The target is a heat-shock protein from Gammaproteobacteria: MKWNSFTYQGQTYDLSHVHPFDWEYTAPATDKRPERTYRMVVQFSMHTFTRGIASGETVDQALLYRDTREERAFDFLRYALSTQLAGIVRQLGERVCYHTHHGTFFTIEAVNPEGVAQEYEVYFKLSRSSRKGWLTLYVQSAYVRDVAHGTAQPKQRKIGFQVIAYNIAVGKIIKAGR

The starting design is a 74-residue minibinder: MPPSEFDEIQSILRQLQRARGGVSVKVILAALSGFSPDQALSILRQILKQFEDDSSRDRRERRADRRDRRRSRP

Here is the predicted structure of the unmutated complex.
């Protein structure tokens, strides 16, 4: 889905960096599988540049951003961070991915070199597209984990993007670790 | 870039780095590298305003809860 530019206090914030694009991902050959190219359409959720509105929260009406299904608040920090997403997606084959509990996966953009982790976590789903022979890579959300709330990163099983792509393409279910 | 805008950018970055629950300034700067200088400054101003508004809302709520304490201020 293409996202309309957002105007706030006389300034226009372009969203073309989170518009859909086509991507050909080539997984290298292994002992188990030949080299394989996957054709993917990449799409981005409104959640990549907006935040949820809490029950009873007063929000500046000028910050509201909506599509056909939901209304959220435009978030300038998420917006700024979302400019990295297309590059992160194109590198998924080279990044470590992790299971989640609900058929989603995530990867982490590199952190502070001093070893204090603030990590941009990018959550995505992969599915078969309505375009025959294509996959849809849906970037569901992306945000920096808030270390100040003391939530430790859950121990999650690693998975290679090439494994995700193969299993989805052939119709296998990828079990989340228990 | 005009010196006053450079000083403003540095002030914004310093404030963002000290914000509770804030994201690393290094990550923000990397994210803004693809924007024009004017647009990057505009985004930084809005990020800072967002943090300031959250802090002001917390202070107003704390002042309402500390209504009995207003008499202890100099």
């Amino acid at each position: 889905m293409k996202w309309n530019s957002f105007t706030y206090q006389g300034q226009t914030y372009d969203l073309s960096h989170v518009h859909p694009f086509d991507w050909e991902y080539t997984a290298p050959a292994t002992d188990k599988r030949p080299e394989r190219t996957y054709r993917m359409v990449v799409q981005f959720s409104m959640h990549t540049f907006t935040r949820g509105i809490a029950s009873g929260e007063t929000v500046d009406q000028a910050l509201l951003y909506r599509d056909t299904r939901e209304e959220r608040a435009f978030d300038f920090l998420r917006y700024a961070l979302s400019t990295q997403l297309a590059g992160i997606v194109r590198q998924l084959g080279e990044r470590v991915c992790y299971h989640t509990h609900h058929g989603t996966f995530f990867t982490i953009e590199a952190v502070n070199p001093e070893g204090v982790a603030q990590e941009y976590e990018v959550y995505f789903k992969l599915s078969r597209s309505s375009r025959k022979g294509w996959l849809t890579l849906y970037v569901q959300s992306a945000y920096v984990r808030d270390v100040a709330h003391g939530t430790a990163q859950p121990k999650q099983r690693k998975i290679g993007f090439q494994v995700i792509a193969y299993n989805i393409a052939v119709g296998k279910i990828i079990k989340a670790g228990r | 870039m005009p010196p006053s805008e450079f000083d403003e950018i540095q002030s914004i970055l310093r404030q963002l780095q000290r914000a509770r629950g804030g994201v690393s300034v290094k990550v923000i700067l990397a994210a803004l590298s693809g924007f024009s200088p004017d647009q990057a400054l505009s985004i930084l101003r809005q990020i800072l305003k967002q943090f300031e508004d959250d802090s002001s809302r917390d202070r107003r709520e704390r002042r309402a809860d500390r209504r009995d304490r207003r008499r202890s201020r100099p």

The site centres on a helical stretch of the target, where Phe76, Leu77, Tyr79, Ala80 and Leu81 offer nonpolar surface. Beside it lie the strand residues Tyr8, Gln11, Thr12 and Tyr13, and around it are loops bearing Arg51, Glu57 and Asp75. The binder approaches with its second and third helices and the adjoining loops.

All structures and outcomes here are computational predictions, and none comes from an assay. Each mutant is compared with the parent sequence, the best design up to that point, and every mutation is in the binder.

## Positions 32 and 47

Leu32→Glu + Ile47→Phe sends computed binding sharply down. In the parent sequence, Ile47 of the third helix rests on the target's Phe76 and Leu77, while Leu32 of the second only grazes its Ala80. The mutant cannot be placed on the target with confidence. A rigid ring may crowd the space that isoleucine fills, and glutamate brings charge near a nonpolar surface; either could be responsible.

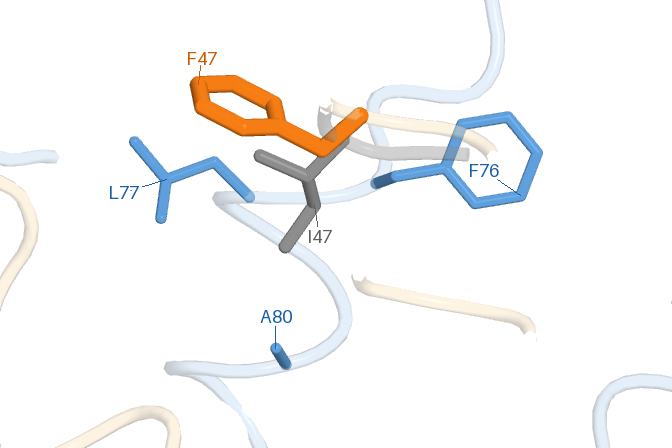
Ile47→Phe beside the target's Phe76, Leu77 and Ala80, with the old side chain in gray, the new one in orange and target residues in blue. In every panel, a dashed line is a polar contact in that particular model; the text follows the consensus of the predictions, so the two can differ.

## Positions 35 and 46

With Phe35→Asp + Gln46→Tyr, the design is far less likely to bind, by the model. Phe35, in the loop between the two helices, normally covers the target's Tyr79 and Thr83, and Gln46 of the third helix lies against its Tyr8 and Phe76. No reliable complex emerges. Aspartate is a poor substitute for an aromatic face, and tyrosine may be too bulky between the target's rings.

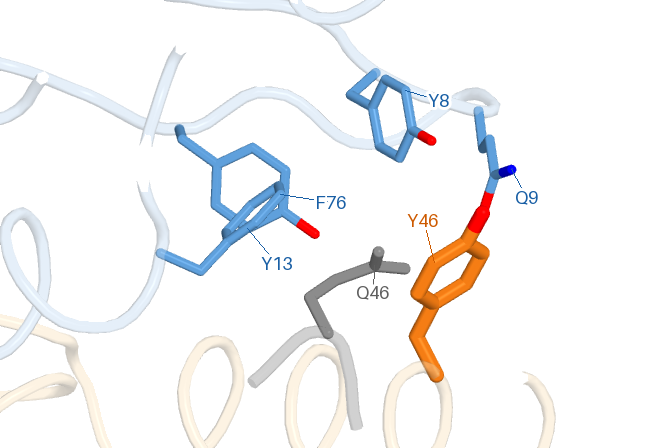
Gln46→Tyr near the target's Tyr8, Gln9, Tyr13 and Phe76, with the mutant laid onto the earlier pose.

## Positions 35 and 51

Computed binding goes down for Phe35→Leu + Phe51→Met. Leucine keeps only a glancing contact with the target's Tyr79 and no longer packs on Thr83. Methionine loses the light touch that Phe51, in the third helix, had on the target's Leu77. The binder shifts, and its Val27 gains a backbone hydrogen bond to the target's Gln84. The lost packing suggests that hydrophobicity alone may not replace a broad ring.

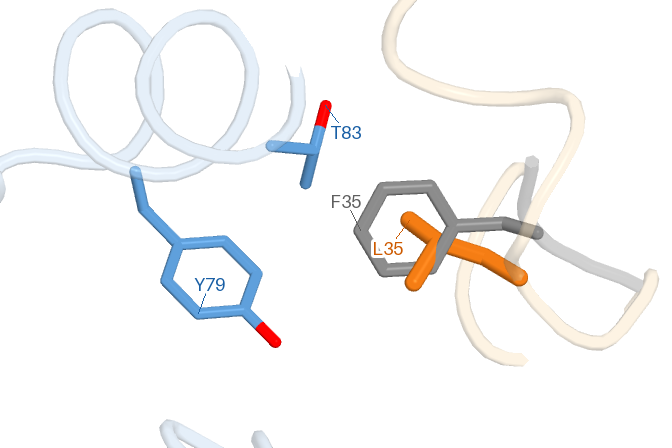
Phe35→Leu beside the target's Tyr79 and Thr83.

## Positions 26 and 39

Lys26→Glu + Gln39→Asn leaves computed binding about level. Lys26, in the second helix, has no lasting target contact, and glutamate merely brushes the target's Val111 as the pose moves. In the third helix, Gln39 hydrogen-bonds to the backbone of the target's Thr12, whereas the shorter asparagine just reaches its Gln11. That bond appears dispensable.

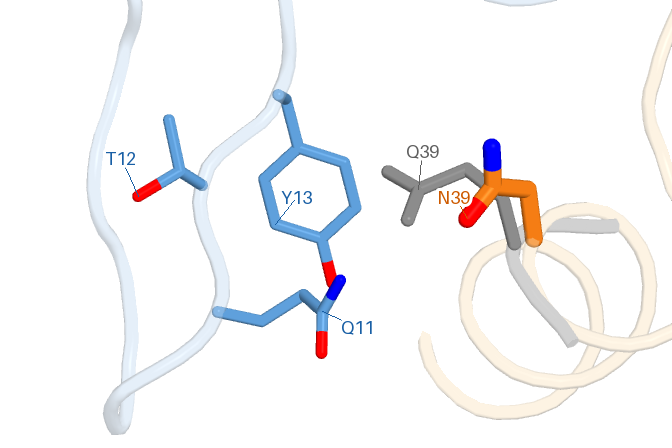
Gln39→Asn near the target's Gln11, Thr12 and Tyr13.

## Positions 35 and 43

Phe35→Leu + Ile43→Lys makes binding much less likely, by the model. Besides removing the ring from the target's Tyr79 and Thr83, it puts a charge where Ile43, in the third helix, nestles against the target's Tyr13 and Tyr79. No trustworthy pose remains. Since the earlier Leu35 mutant still docks, the cost of burying lysine is a plausible source of the extra damage.

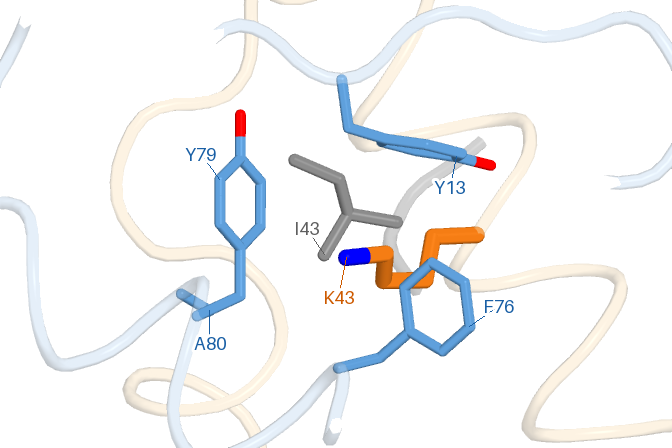
Ile43→Lys among the target's Tyr13, Phe76, Tyr79 and Ala80, with the mutant laid onto the earlier pose.

## Positions 31 and 35

Computed binding falls steeply with Ala31→Glu + Phe35→Tyr. Ala31, in the second helix, sits close enough to pack on the target's Leu81 and make a backbone hydrogen bond to its Thr83. The mutant finds no dependable placement. Glutamate probably fits such close quarters badly, although the hydroxyl added to the ring at 35 could also interfere by the target's Tyr79.

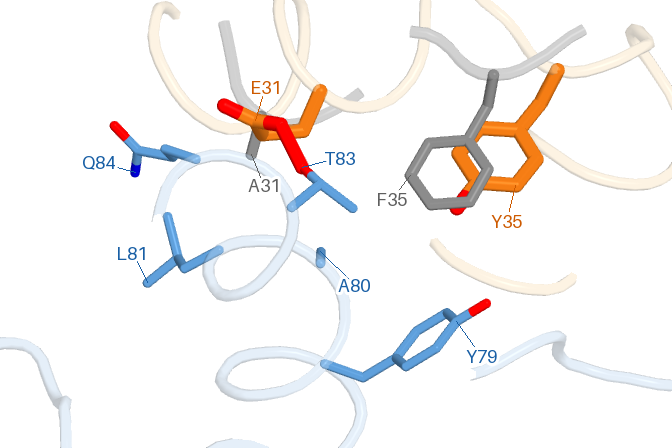
Ala31→Glu + Phe35→Tyr beside the target's Tyr79, Ala80, Leu81, Thr83 and Gln84.

## Positions 26 and 32

The Lys26→Arg + Leu32→Phe mutant is less likely to bind, by the model. Arginine reaches the target's Pro113, where lysine had no steady partner, and phenylalanine packs on the Ala80 that leucine only skimmed. As the binder shifts, its Arg57 gains a salt bridge to the target's Glu57 and its Gln39 loses the bond to Thr12. These mostly added contacts do not explain the decline.

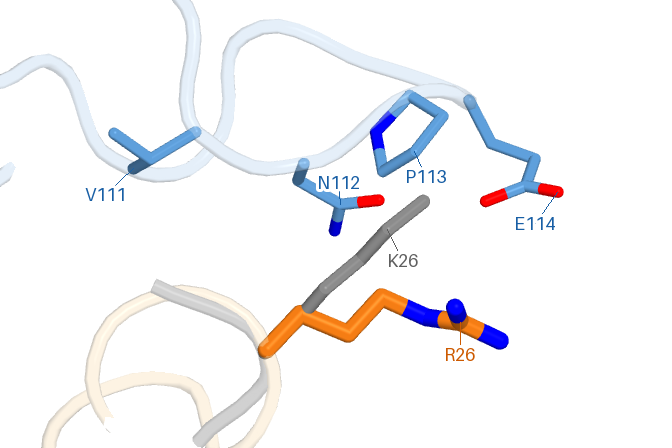
Lys26→Arg near the target's Val111, Asn112, Pro113 and Glu114.

## Positions 25 and 74

Val25→Arg + Pro74→Gln raises computed binding, and the mutant becomes the parent sequence. Position 25, in the second helix, has no stable target contact before or after. At the binder's C-terminus, glutamine packs on the target's Tyr143, where proline had no lasting partner.

The pose shifts. The binder's Ala30 makes a backbone hydrogen bond to the target's Gln84, its Gln50 bonds to the backbone of the target's Phe74, and its Asp54 pairs with the target's Arg51, while Gln39 releases Thr12. The gain may come from this reseating, and neither mutation can be credited alone.

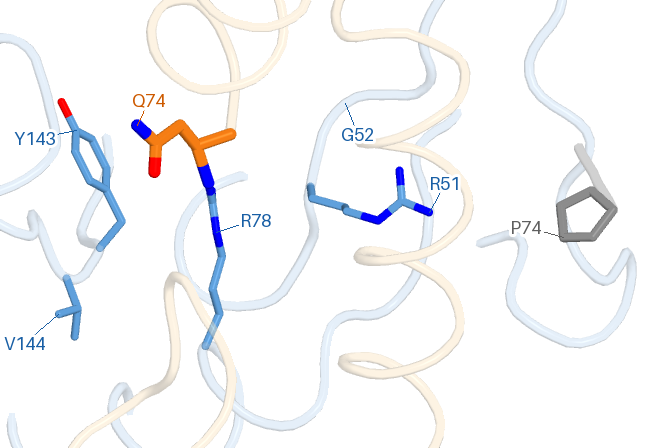
Pro74→Gln near the target's Arg51, Arg78, Tyr143 and Val144, with the old binder laid onto the new pose.

## Positions 46 and 54

With Gln46→Asn + Asp54→Arg, the design is more likely to bind, by the model, and both mutations are carried forward. Asparagine keeps the packing on the target's Tyr8 and Phe76 but hydrogen-bonds to Tyr13 instead of Gln9. Further along the third helix, Asp54 had a salt bridge to the target's Arg51 but also lay near its like-charged Asp75; arginine holds no steady contact.

In the adjusted pose, the binder's Gln39 regains the target's Thr12 and its Ile43 reaches the target's Phe76. A shorter side chain may let the helix settle closer, or relief of charge repulsion may help.

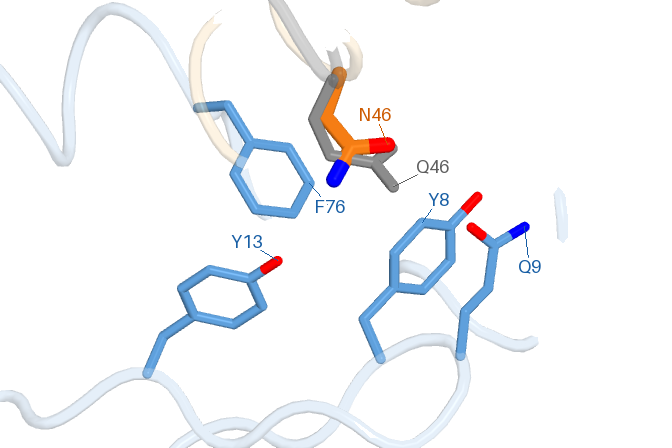
Gln46→Asn among the target's Tyr8, Gln9, Tyr13 and Phe76.

## Positions 20 and 22

Computed binding goes down with Arg20→Phe + Gly22→Ser, both in the loop before the second helix. Position 20 trades a faint contact with the target's His149 for equally faint ones with Asp146 and Val147. Gly22 has no steady contact in this parent sequence, whereas serine packs on the target's Asp146 and makes a backbone hydrogen bond to its Gln118. The pose moves, and the contacts leave the loss unexplained; the loop may need glycine's flexibility.

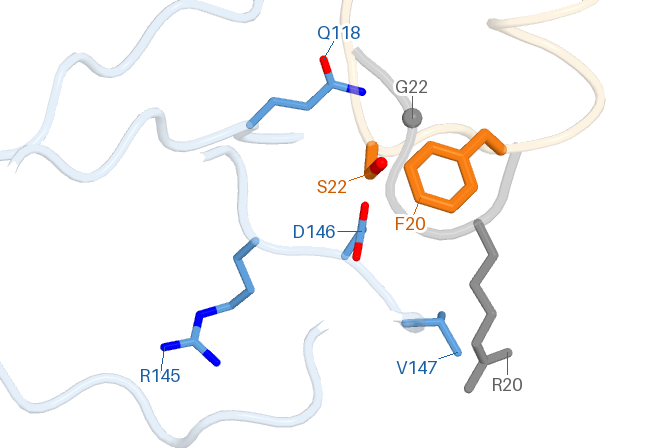
Arg20→Phe + Gly22→Ser near the target's Gln118, Asp146 and Val147, with the old binder laid onto the new pose.

## Positions 31 and 39

Ala31→Lys + Gln39→Leu makes the design less likely to bind, by the model. Lysine leaves alanine's seat on the target's Ala80 and Leu81 to pack against and hydrogen-bond with Gln84. Leucine lies on the target's Gln11 and Tyr13 but cannot keep glutamine's bond to Thr12. The binder shifts, and its Ile43 comes off the target's Phe76. Because other mutants tolerate losing the Thr12 bond, the long side chain at 31 is the likelier cause.

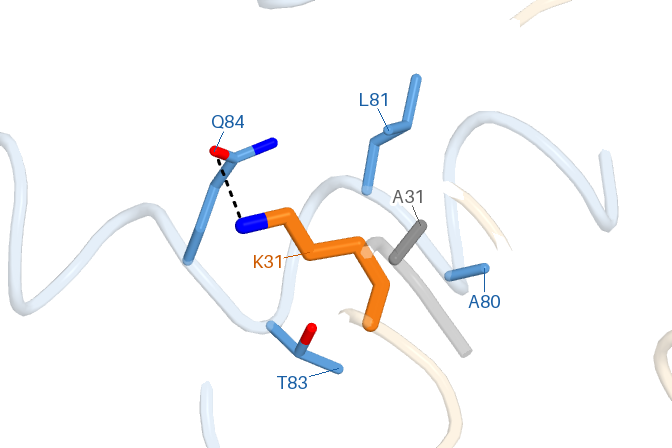
Ala31→Lys beside the target's Ala80, Leu81, Thr83 and Gln84.

## Positions 27 and 68

For Val27→Leu + Asp68→Gln, computed binding is essentially unchanged. Valine, in the second helix, lightly touches the target's Leu81 and Gln118, while the longer leucine packs on Leu81 and Val111. Position 68, in the tail, stays free. The binder's Gln17 gains a hydrogen bond to the target's Glu114 and its Phe51 packs on Leu77, but its Ile43 loses Phe76. Gains and losses may cancel.

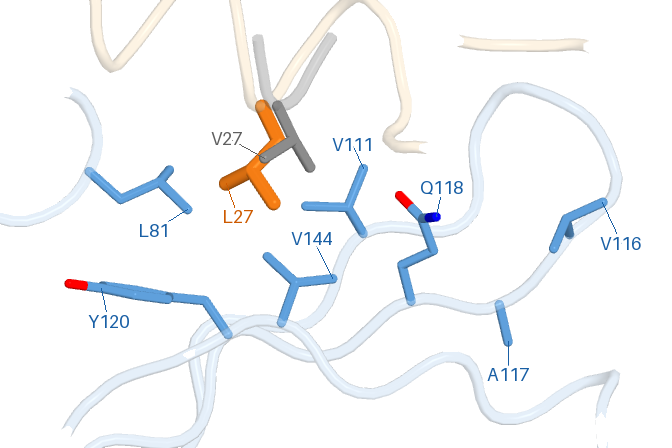
Val27→Leu near the target's Leu81, Val111, Gln118 and Tyr120.

## Positions 31 and 57

Ala31→Gly + Arg57→Leu is about as likely to bind as the parent sequence, by the model. Glycine exchanges packing on the target's Ala80 and Leu81 for a backbone hydrogen bond to Thr83, and the binder's Val27 takes up Leu81. At 57, in the third helix, leucine still packs on the target's Glu57, shedding both a salt bridge to it and a repulsion from its Arg51. The binder's Arg54 now nears that arginine instead. Smallness seems to matter more at 31 than the methyl group does.

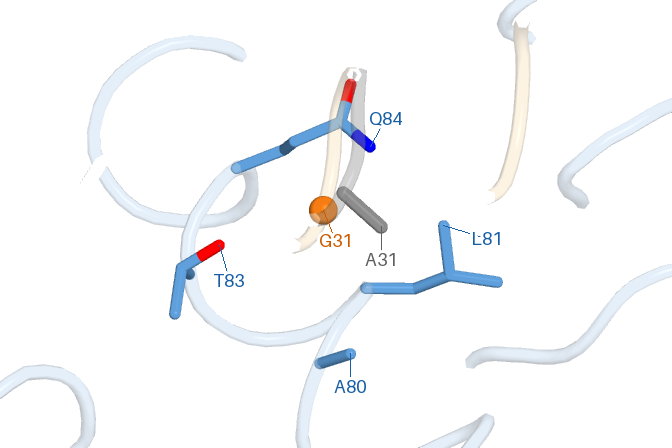
Ala31→Gly beside the target's Ala80, Leu81, Thr83 and Gln84.

## Positions 26 and 46

Computed binding holds roughly steady with Lys26→Ala + Asn46→Leu. Alanine packs on the target's Val111, where lysine grazed Pro113. Leucine preserves the packing on the target's Tyr8 and Phe76 without asparagine's bond to Tyr13. As the pose shifts, the binder's Ser42 and Ile43 lose contacts with Tyr13 and its Gln39 loses Thr12, while its Arg54 pairs with the target's Asp75 and presses against Arg51. Fit may count for more than polarity at 46.

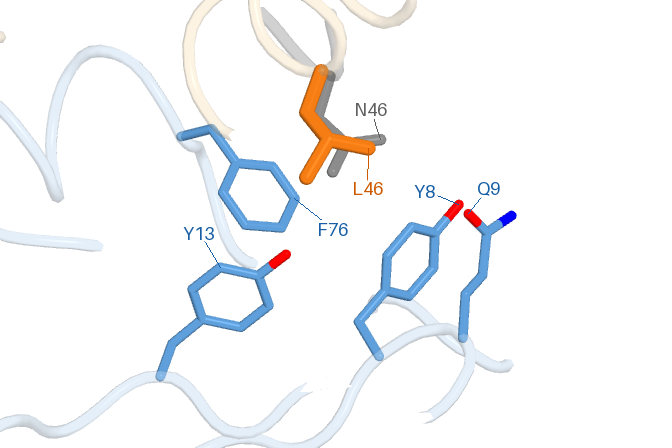
Asn46→Leu among the target's Tyr8, Gln9, Tyr13 and Phe76.

## Positions 42 and 68

Ser42→His + Asp68→Tyr makes little difference to computed binding. Ser42, in the third helix, hydrogen-bonds to the target's Gln11 and Tyr13, whereas histidine simply rests on Gln11. The binder's Asn46 also loses its bond to Tyr13, and position 68 remains unengaged. These bonds may add little, since water can satisfy the same groups.

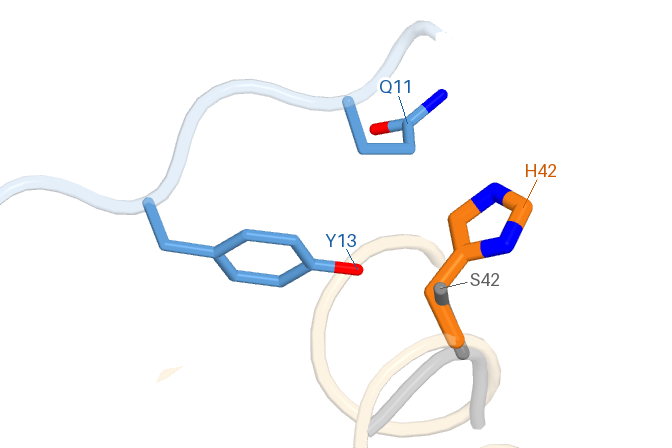
Ser42→His beside the target's Gln11 and Tyr13.

## The resulting design

The best design overall carries Val25→Arg + Gln46→Asn + Asp54→Arg + Pro74→Gln. By the model, it is far more likely to bind than the starting design, and its interface is confidently predicted.

Its sequence is: MPPSEFDEIQSILRQLQRARGGVSRKVILAALSGFSPDQALSILRNILKQFEDRSSRDRRERRADRRDRRRSRQ

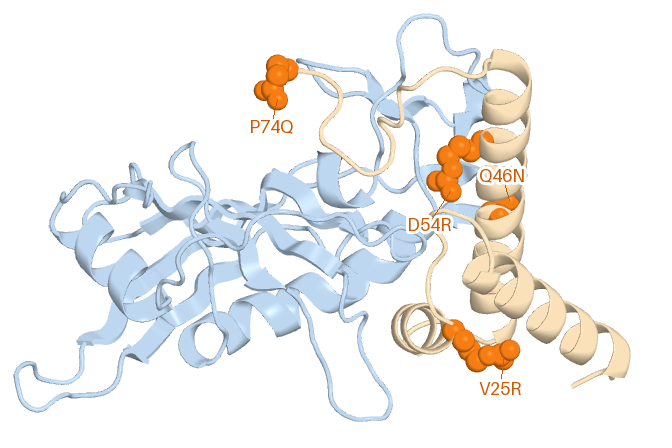
The whole final complex, with the target in pale blue, the binder in pale orange and the side chains that differ from the start as orange spheres.

## What the target asks of a binder

Because the mutations come in pairs, preferences at single positions are inferences. The predictions favor a nonpolar core: the binder's Phe35 on the target's Tyr79, Ala80 and Thr83, its Ile43 against Tyr13, Phe76 and Tyr79, and its Ile47 on Phe76 and Leu77, with its Val23 also covering Leu77. Binder position 31 is best kept as small as alanine or glycine, and position 46 suits a compact residue such as asparagine or leucine against the target's Tyr8 and Phe76.

Around this core, the binder's Gln50 bonds to the target's backbone at Phe74 and Phe76, while the polar contacts at binder positions 39, 42 and 57 appear replaceable. Arg25, Arg54 and Gln74 accompany the predicted gains without holding steady contacts in the final complex.

The predictions disfavor charge at binder positions 31, 32, 35 and 43, aromatic bulk at 32, 46 and 47, and every tested replacement of Phe35. Extra contacts at the rim bring no dependable gain in computed binding, so the fit of the core comes first.